Designing a minibinder for an Enterococcus amidase

Our target is N-acetylmuramoyl-L-alanine amidase from Enterococcus thailandicus, an enzyme of the kind that cuts bacterial cell wall peptidoglycan. The site consists of a strand, a neighbouring helix and the loops around them.

Here is the target: MVKIINNSVCRGVAGKRVGNVKGVVIHNTWTNTTAEQEMNRLACMSAKQLEAGFAHYYADENTIVRTEDTFNRAWHVANTDGNNSYIGYEVRGNRETPKAVFLQAEQNIFWQAAQDLRFYGLPVNR

And here is the starting minibinder, 89 residues long: YKLPEGWKAEVKKDGDTLKVVFTDDKGRRYLATIYIDENDELNIEIKPLTSNAEFDAKVLRTIKLKADSLLKGKFKGIPKYEIIVPDND

Computed backbone of the complex, before any changes:
Amino acid sequence: MVKIINNSVCRGVAGKRVGNVKGVVIHNTWTNTTAEQEMNRLACMSAKQLEAGFAHYYADENTIVRTEDTFNRAWHVANTDGNNSYIGYEVRGNRETPKAVFLQAEQNIFWQAAQDLRFYGLPVNR
Amino acid sequence: YKLPEGWKAEVKKDGDTLKVVFTDDKGRRYLATIYIDENDELNIEIKPLTSNAEFDAKVLRTIKLKADSLLKGKFKGIPKYEIIVPDND
């Protein structure tokens, strides 16, 4: 039912992770943009522009996009360990976003995060 | 909003910030930090406090709903969220 897009538009510019995945960090974008709009925005950015930040995943109520391979770092938090060891997820949503749209996007991201935790052998409850 | 049966919430005000320790019916503990930022936007940050406080989507949604209700409609719309599981201290 949810659309899945895997497109590494961030091109590994943050480098490969050193060590193991430790967990997940989930934010909302603070925008009302769709997941594909976020993907298209990132695809047009230079390596220098990407230093302003990006997550591994963006989701809206209909679509989950993986914008960077989870074996790579993202620039999704303000600390080195978080960027190196945590998978970053962004949920569509700001003040303009209807609550139902946000909650569905959040459910999609929670589903994806649970899948990734299982994949990396980390604790998760269904 | 009322917490599910068997849950506890311990609220502590730390300056302009609310820190709420949630304990679910399995004894898993999570910290929610709730504050208004310099742009007048509500922020809710959630992280685990105990090693058994794993990723659980139902638990995290419950914490978000309760945390959101603590400000009783002073803020319209969705807040900014940060959820970290597990804690990267």

The binder's fifth strand pairs with the target's backbone at V24 and I26, while its helix lies against the target's E106 and F110. Every structure and outcome here is computed, so experiments might tell a different story. We compare each mutant with the incumbent, the best design so far.

1. We begin with F55Y+I83Q. The binder's F55 reaches from a loop into hydrophobic target residues, including V24, F110 and L117, while its strand residue I83 also meets F110. Together, the changes are expected to lower affinity sharply, and we keep the starting design. No reliable binding arrangement emerges. Both put polar groups into greasy surroundings, a likely cost, though we cannot divide the blame.

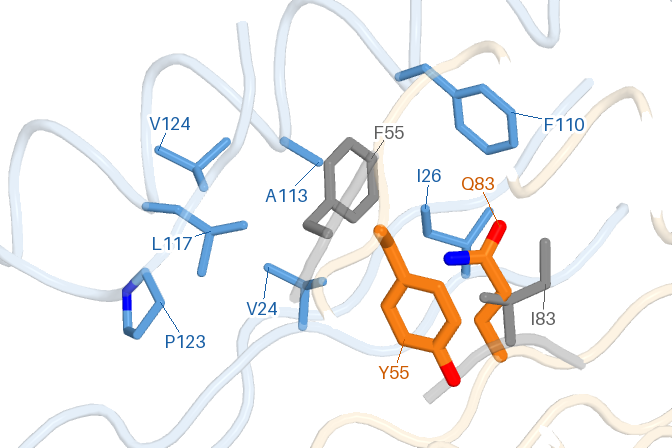
F55Y+I83Q overlaid on the earlier pose, with old side chains in gray, new ones in orange, and target residues including V24, I26, F110 and L117 in blue. Dashes in these pictures mark polar contacts in a single prediction; the discussion ignores those that don't recur across predictions.

2. Next comes L60Q+I83L. The binder's L60, on the helix, and I83, on the strand, both rest against target F110. Under this mutant, interaction is predicted to be strongly disfavoured. The binder cannot be placed with confidence. Perhaps the aromatic ring needs partners that are both nonpolar and suitably shaped, but neither change is tested alone.

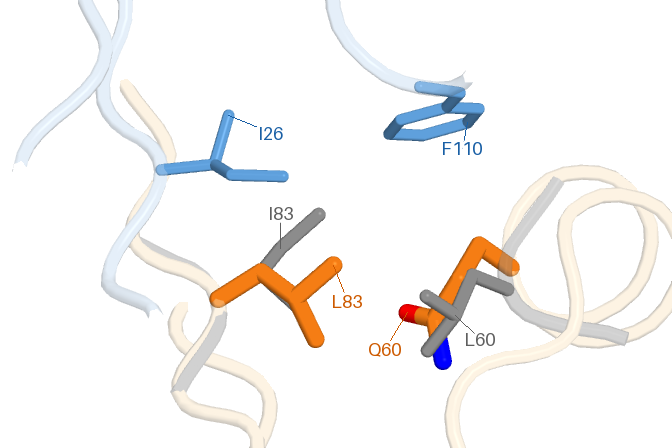
L60Q+I83L beside target I26 and F110.

3. Now take I78Y, at a loop isoleucine that touches target G93, N94 and F102. The modelled effect on binding, judged against the incumbent, is a large reduction. Tyrosine keeps F102 and hydrogen-bonds to the backbone of target K99, while binder F55 loses target V24. The bulkier ring may disturb the fit by more than a hydrogen bond can repay.

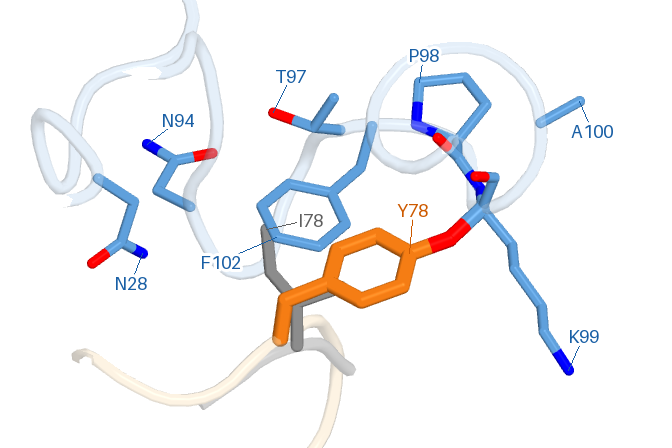
I78Y among target residues including N94, K99 and F102.

4. Y81L+V85R alters the pairing strand. Binder Y81 touches target F102 and makes a backbone hydrogen bond to N28, while binder V85 pairs with target V24. The predicted effect on affinity: severely detrimental. There is no trustworthy pose to inspect. Losing an aromatic ring could be responsible, as could bringing a charge near hydrophobic residues.

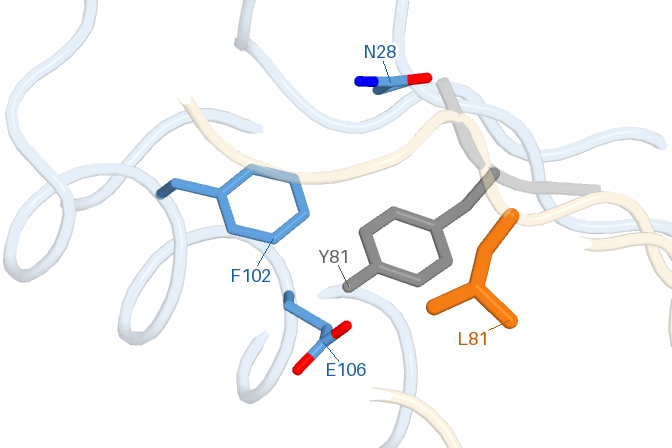
Y81L overlaid on the earlier pose, with target N28, F102 and E106.

5. Further along that strand, P86I replaces a proline lying against target K22. This change is expected to lower affinity, so the starting design still stands. Isoleucine contacts the target's Y86 instead, and binder F55 loses target V24 and I26. The new local contact may come at the expense of packing elsewhere.

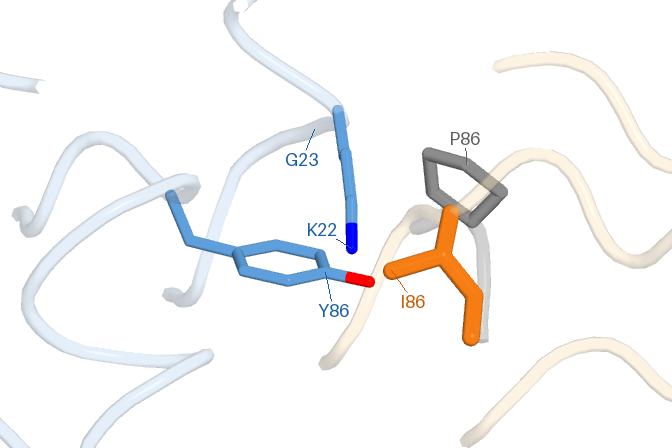
P86I with target K22, G23 and Y86.

6. P79F+K80I sits in the loop before that strand, where binder P79 makes a backbone hydrogen bond to target N28 and binder K80 leans on target W30. Interaction is predicted to be favoured, and this mutant becomes the incumbent. Binder I80 keeps W30, whereas F79 only grazes the target. The pose shifts, bringing binder P48 and F55 against target P123. That repositioning might explain the gain, but neither change can claim it alone.

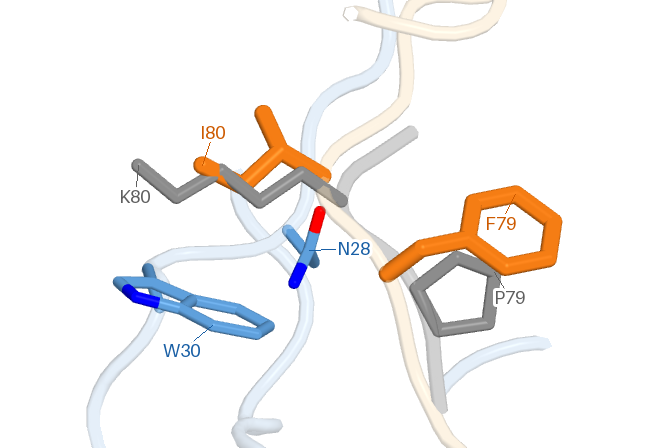
P79F+K80I next to target N28 and W30.

7. On this new background comes L60I+D87N. Binder L60 touches target F110, and binder D87, in the tail, pairs with the backbone of target K22 and forms a salt bridge with R126. The computed effect on binding is a steep reduction, with no dependable pose. Branching close to the backbone may suit the helix poorly, or the lost charge may matter.

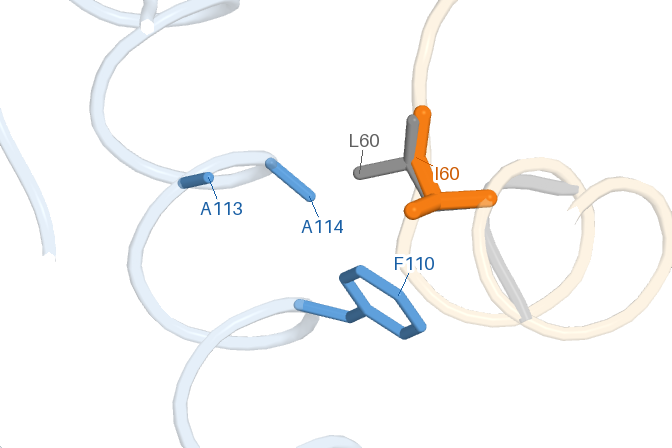
L60I overlaid on the earlier pose, with target F110, A113 and A114.

8. Consider I83M+N88D. Binder I83 pairs with target I26 and touches F110, while the tail residue N88 just brushes target R126. The expected effect on affinity: strongly detrimental. The binder adopts a different pose, with its M83 skimming target K22 and G23 and its D88 finding no lasting partner. Isoleucine's branched shape plausibly helps seat the strand, although it is never replaced on its own.

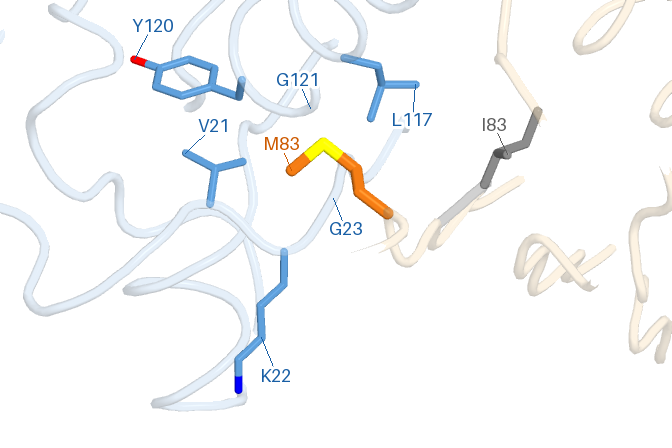
I83M near target K22, G23 and L117, with the old binder overlaid on the new pose.

9. I78V shortens a loop side chain that now touches target N94, T97 and F102. The change is expected to lower affinity greatly. The pose shifts, valine lands on target H27, and binder I80 and Y81 lose target W30 and N28, respectively. In this particular background, the loop seems to depend on isoleucine's extra reach.

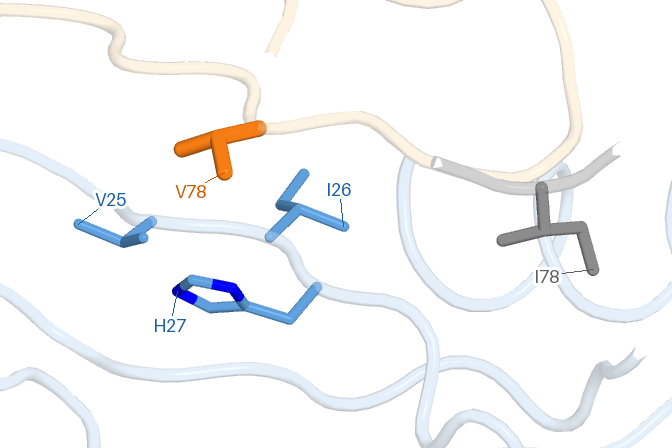
I78V by target V25, I26 and H27, with the old binder overlaid on the new pose.

10. With P86R we return to the strand's proline, now only loosely touching target K22, G23 and Y86. Interaction is predicted to be strongly favoured, and we carry the change forward. Arginine lies against target Y86. Binder D87 trades its backbone bond with target K22 for a hydrogen bond to the backbone of V124, and binder F55 gains target L122. Isoleucine also reaches that tyrosine, so the benefit probably involves arginine's length or charge and the accompanying rearrangement.

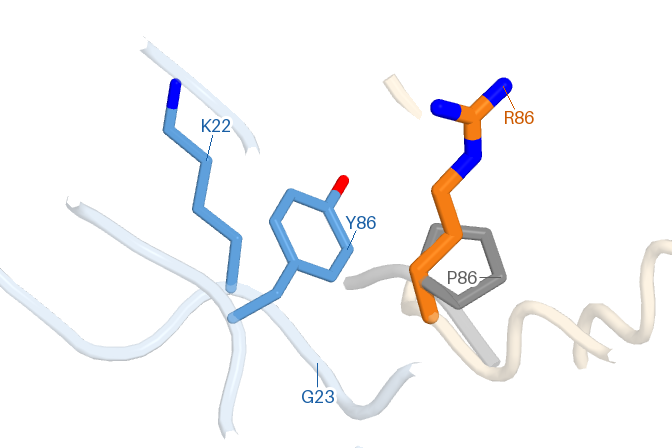
P86R with target K22, G23 and Y86.

11. R61L+E82Q removes charges from both helix and strand. Binder R61 hydrogen-bonds to target Q107 and touches F110, while binder E82 lies across target V25 and H27. Against the incumbent, the modelled effect on binding is a large reduction. Both replacements keep their neighbours, and glutamine hydrogen-bonds to H27, but the bond to Q107 disappears and binder F55 loses target L122. These modest differences do not fully explain the drop.

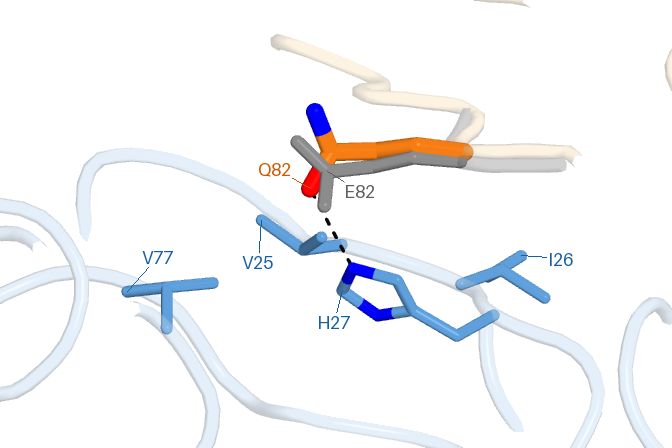
E82Q alongside target V25, I26, H27 and V77.

12. K64T replaces a helix lysine that lies against target F110 and forms a salt bridge with E106. The predicted effect on affinity: highly detrimental. Threonine scarcely reaches F110, the salt bridge is gone, and the pose shifts. This position likely needs a long, positive side chain to span the gap to the glutamate.

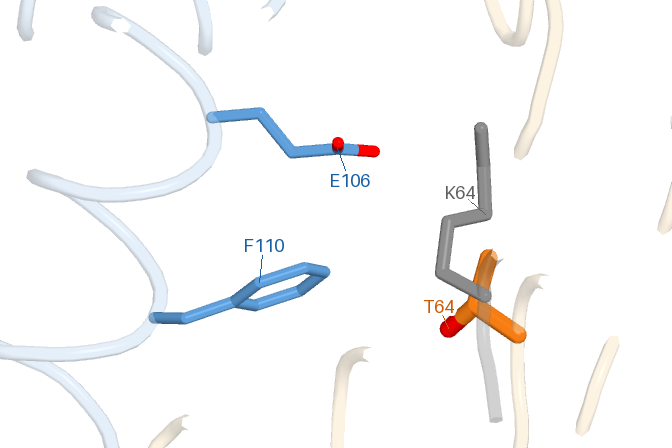
K64T facing target E106 and F110.

13. F79P+I80K restores the original loop while retaining binder R86. In the incumbent, F79 makes a backbone hydrogen bond to target N28, and I80 touches target W30. The pair is expected to raise affinity, giving us a new incumbent. Proline and lysine make those same contacts, so the contacts offer no explanation. The value of this loop sequence apparently depends on what occupies binder position 86.

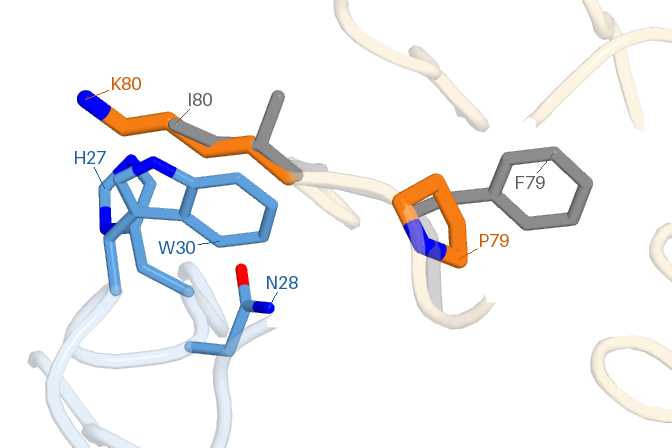
F79P+I80K beside target H27, N28 and W30.

14. K80R exchanges the restored lysine, resting on target W30, for another positive residue. Interaction is predicted to be essentially unaffected, and lysine stays. Arginine rests on the same tryptophan, presumably because either long side chain can cover part of the ring.

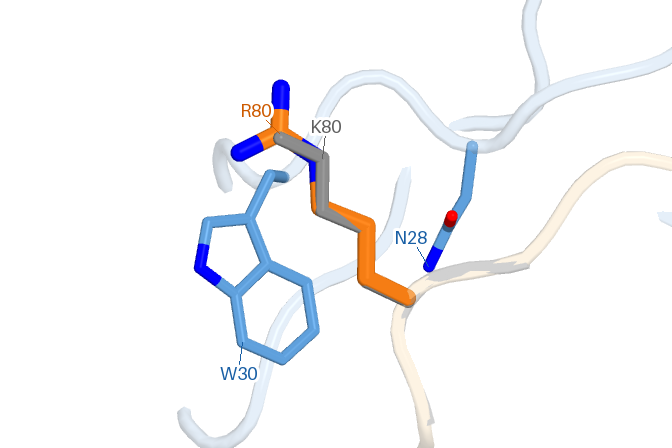
K80R with target N28 and W30.

15. K80G removes the side chain from that same contact with target W30. The computed effect on binding is a major reduction. Glycine hardly meets the tryptophan, and the binder takes up a different pose. Lost packing, a more flexible loop, or both could be the cause.

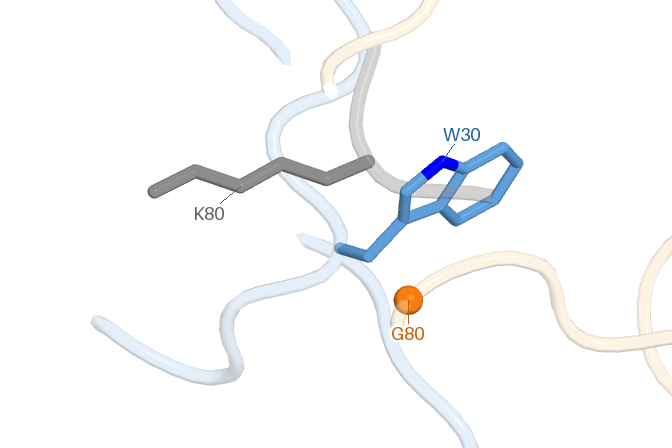
K80G and target W30, with the old binder overlaid on the new pose.

16. Now we have P48E+I78V. Binder P48, on the fourth strand, touches target P123, and binder I78 meets target N94, T97 and F102. Effect on affinity: little or none expected, so neither change is kept. Glutamate retains P123, and valine retains F102. Why is valine tolerated here, unlike in mutant 9? The restored loop, binder R86 or the accompanying glutamate could each be responsible.

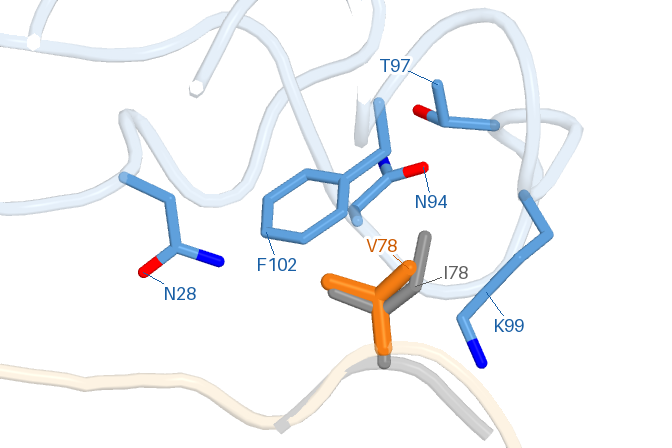
I78V among target residues including N94, T97 and F102.

17. In A57M+V85S, the helix alanine lightly brushes target F110, W111 and A114, while the strand valine pairs with target V24 and touches L117. These changes are expected to leave affinity roughly intact, and the incumbent stays. Methionine settles against F110 and W111, while serine keeps the backbone pairing but gives up valine's packing. A gain may offset a loss, or both may be small.

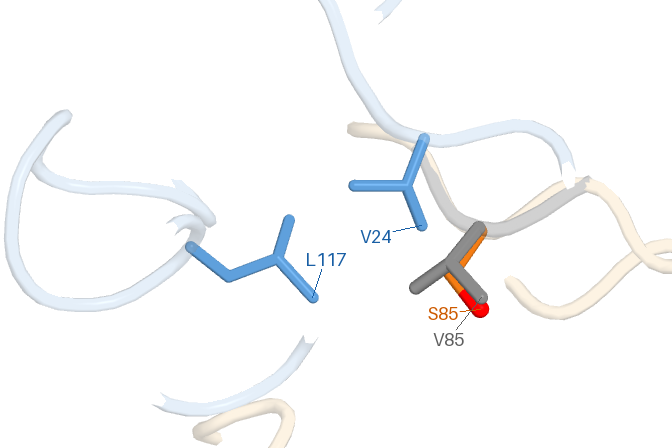
V85S next to target V24 and L117.

18. K76S+K80E makes the binder's loop more negative. Its K76 makes a backbone hydrogen bond to target R95, and its K80 lies on target W30. Interaction is predicted to be largely unaffected, and the pair is not adopted. Serine only grazes R95, while glutamate still covers W30. This suggests that the tryptophan needs side-chain surface more than a particular charge.

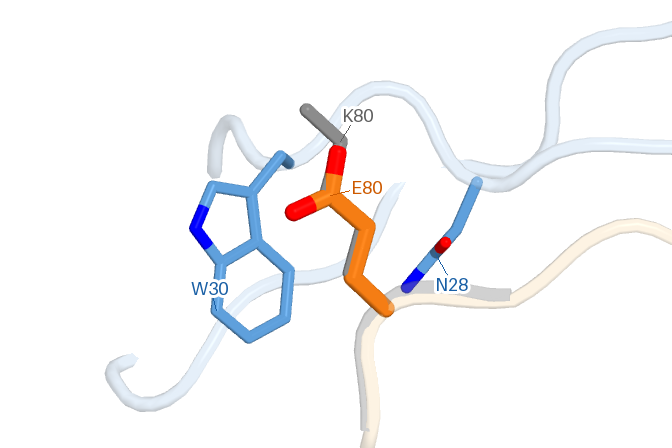
K80E with target N28 and W30.

19. K64R revisits the helix lysine that touches target F110 and pairs its charge with E106. The modelled effect on binding is about neutral, so the incumbent remains. Arginine preserves both the packing and the salt bridge. Set beside threonine, it supports the idea that length and positive charge matter here.

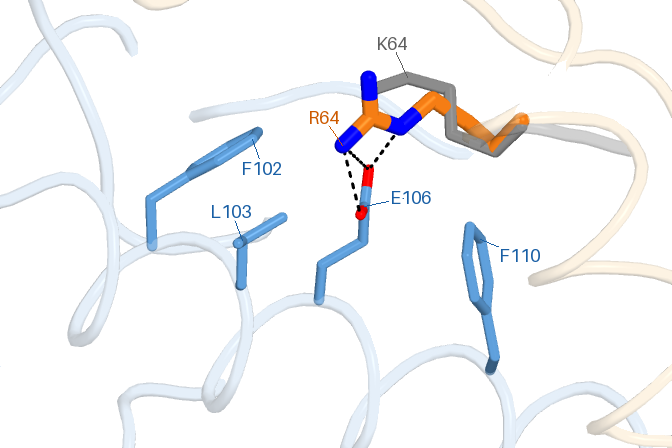
K64R facing target F102, L103, E106 and F110.

The best design overall is therefore mutant 13: YKLPEGWKAEVKKDGDTLKVVFTDDKGRRYLATIYIDENDELNIEIKPLTSNAEFDAKVLRTIKLKADSLLKGKFKGIPKYEIIVRDND

Because the loop changes are reversed, it differs from the start only by P86R. Yet it is predicted to bind far better, with a confidently modelled interface in which the arginine both lies against and hydrogen-bonds to target Y86.

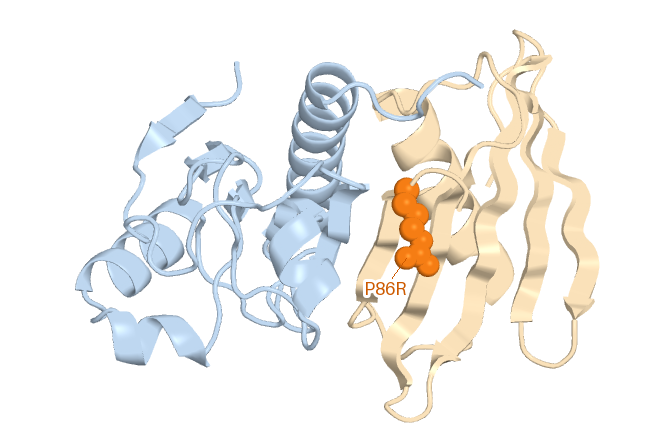
The final complex, with the target in pale blue, the binder in pale orange and the P86R side chain as orange spheres.

So what does this target want? The predictions favour a binder strand paired with target V24 and I26, supported by hydrophobic side chains: binder L60 and I83 against target F110, binder F55 near target L117, and binder I78 and Y81 against target F102. Apart from position 78, the evidence for these comes from paired changes. They also favour arginine at binder position 86, lysine or arginine at 64 to meet target E106, and a side chain at binder position 80 large enough to cover target W30, whatever its charge.

The predictions argue against glycine at binder position 80, threonine at 64, tyrosine at 78 and isoleucine at 86, and against replacing R61 and E82 together. Polar substitutions at 55, 60 and 83 look risky too. Valine at 78 is tolerated in one setting and costly in another, so even a conservative change needs judging in the design that will carry it.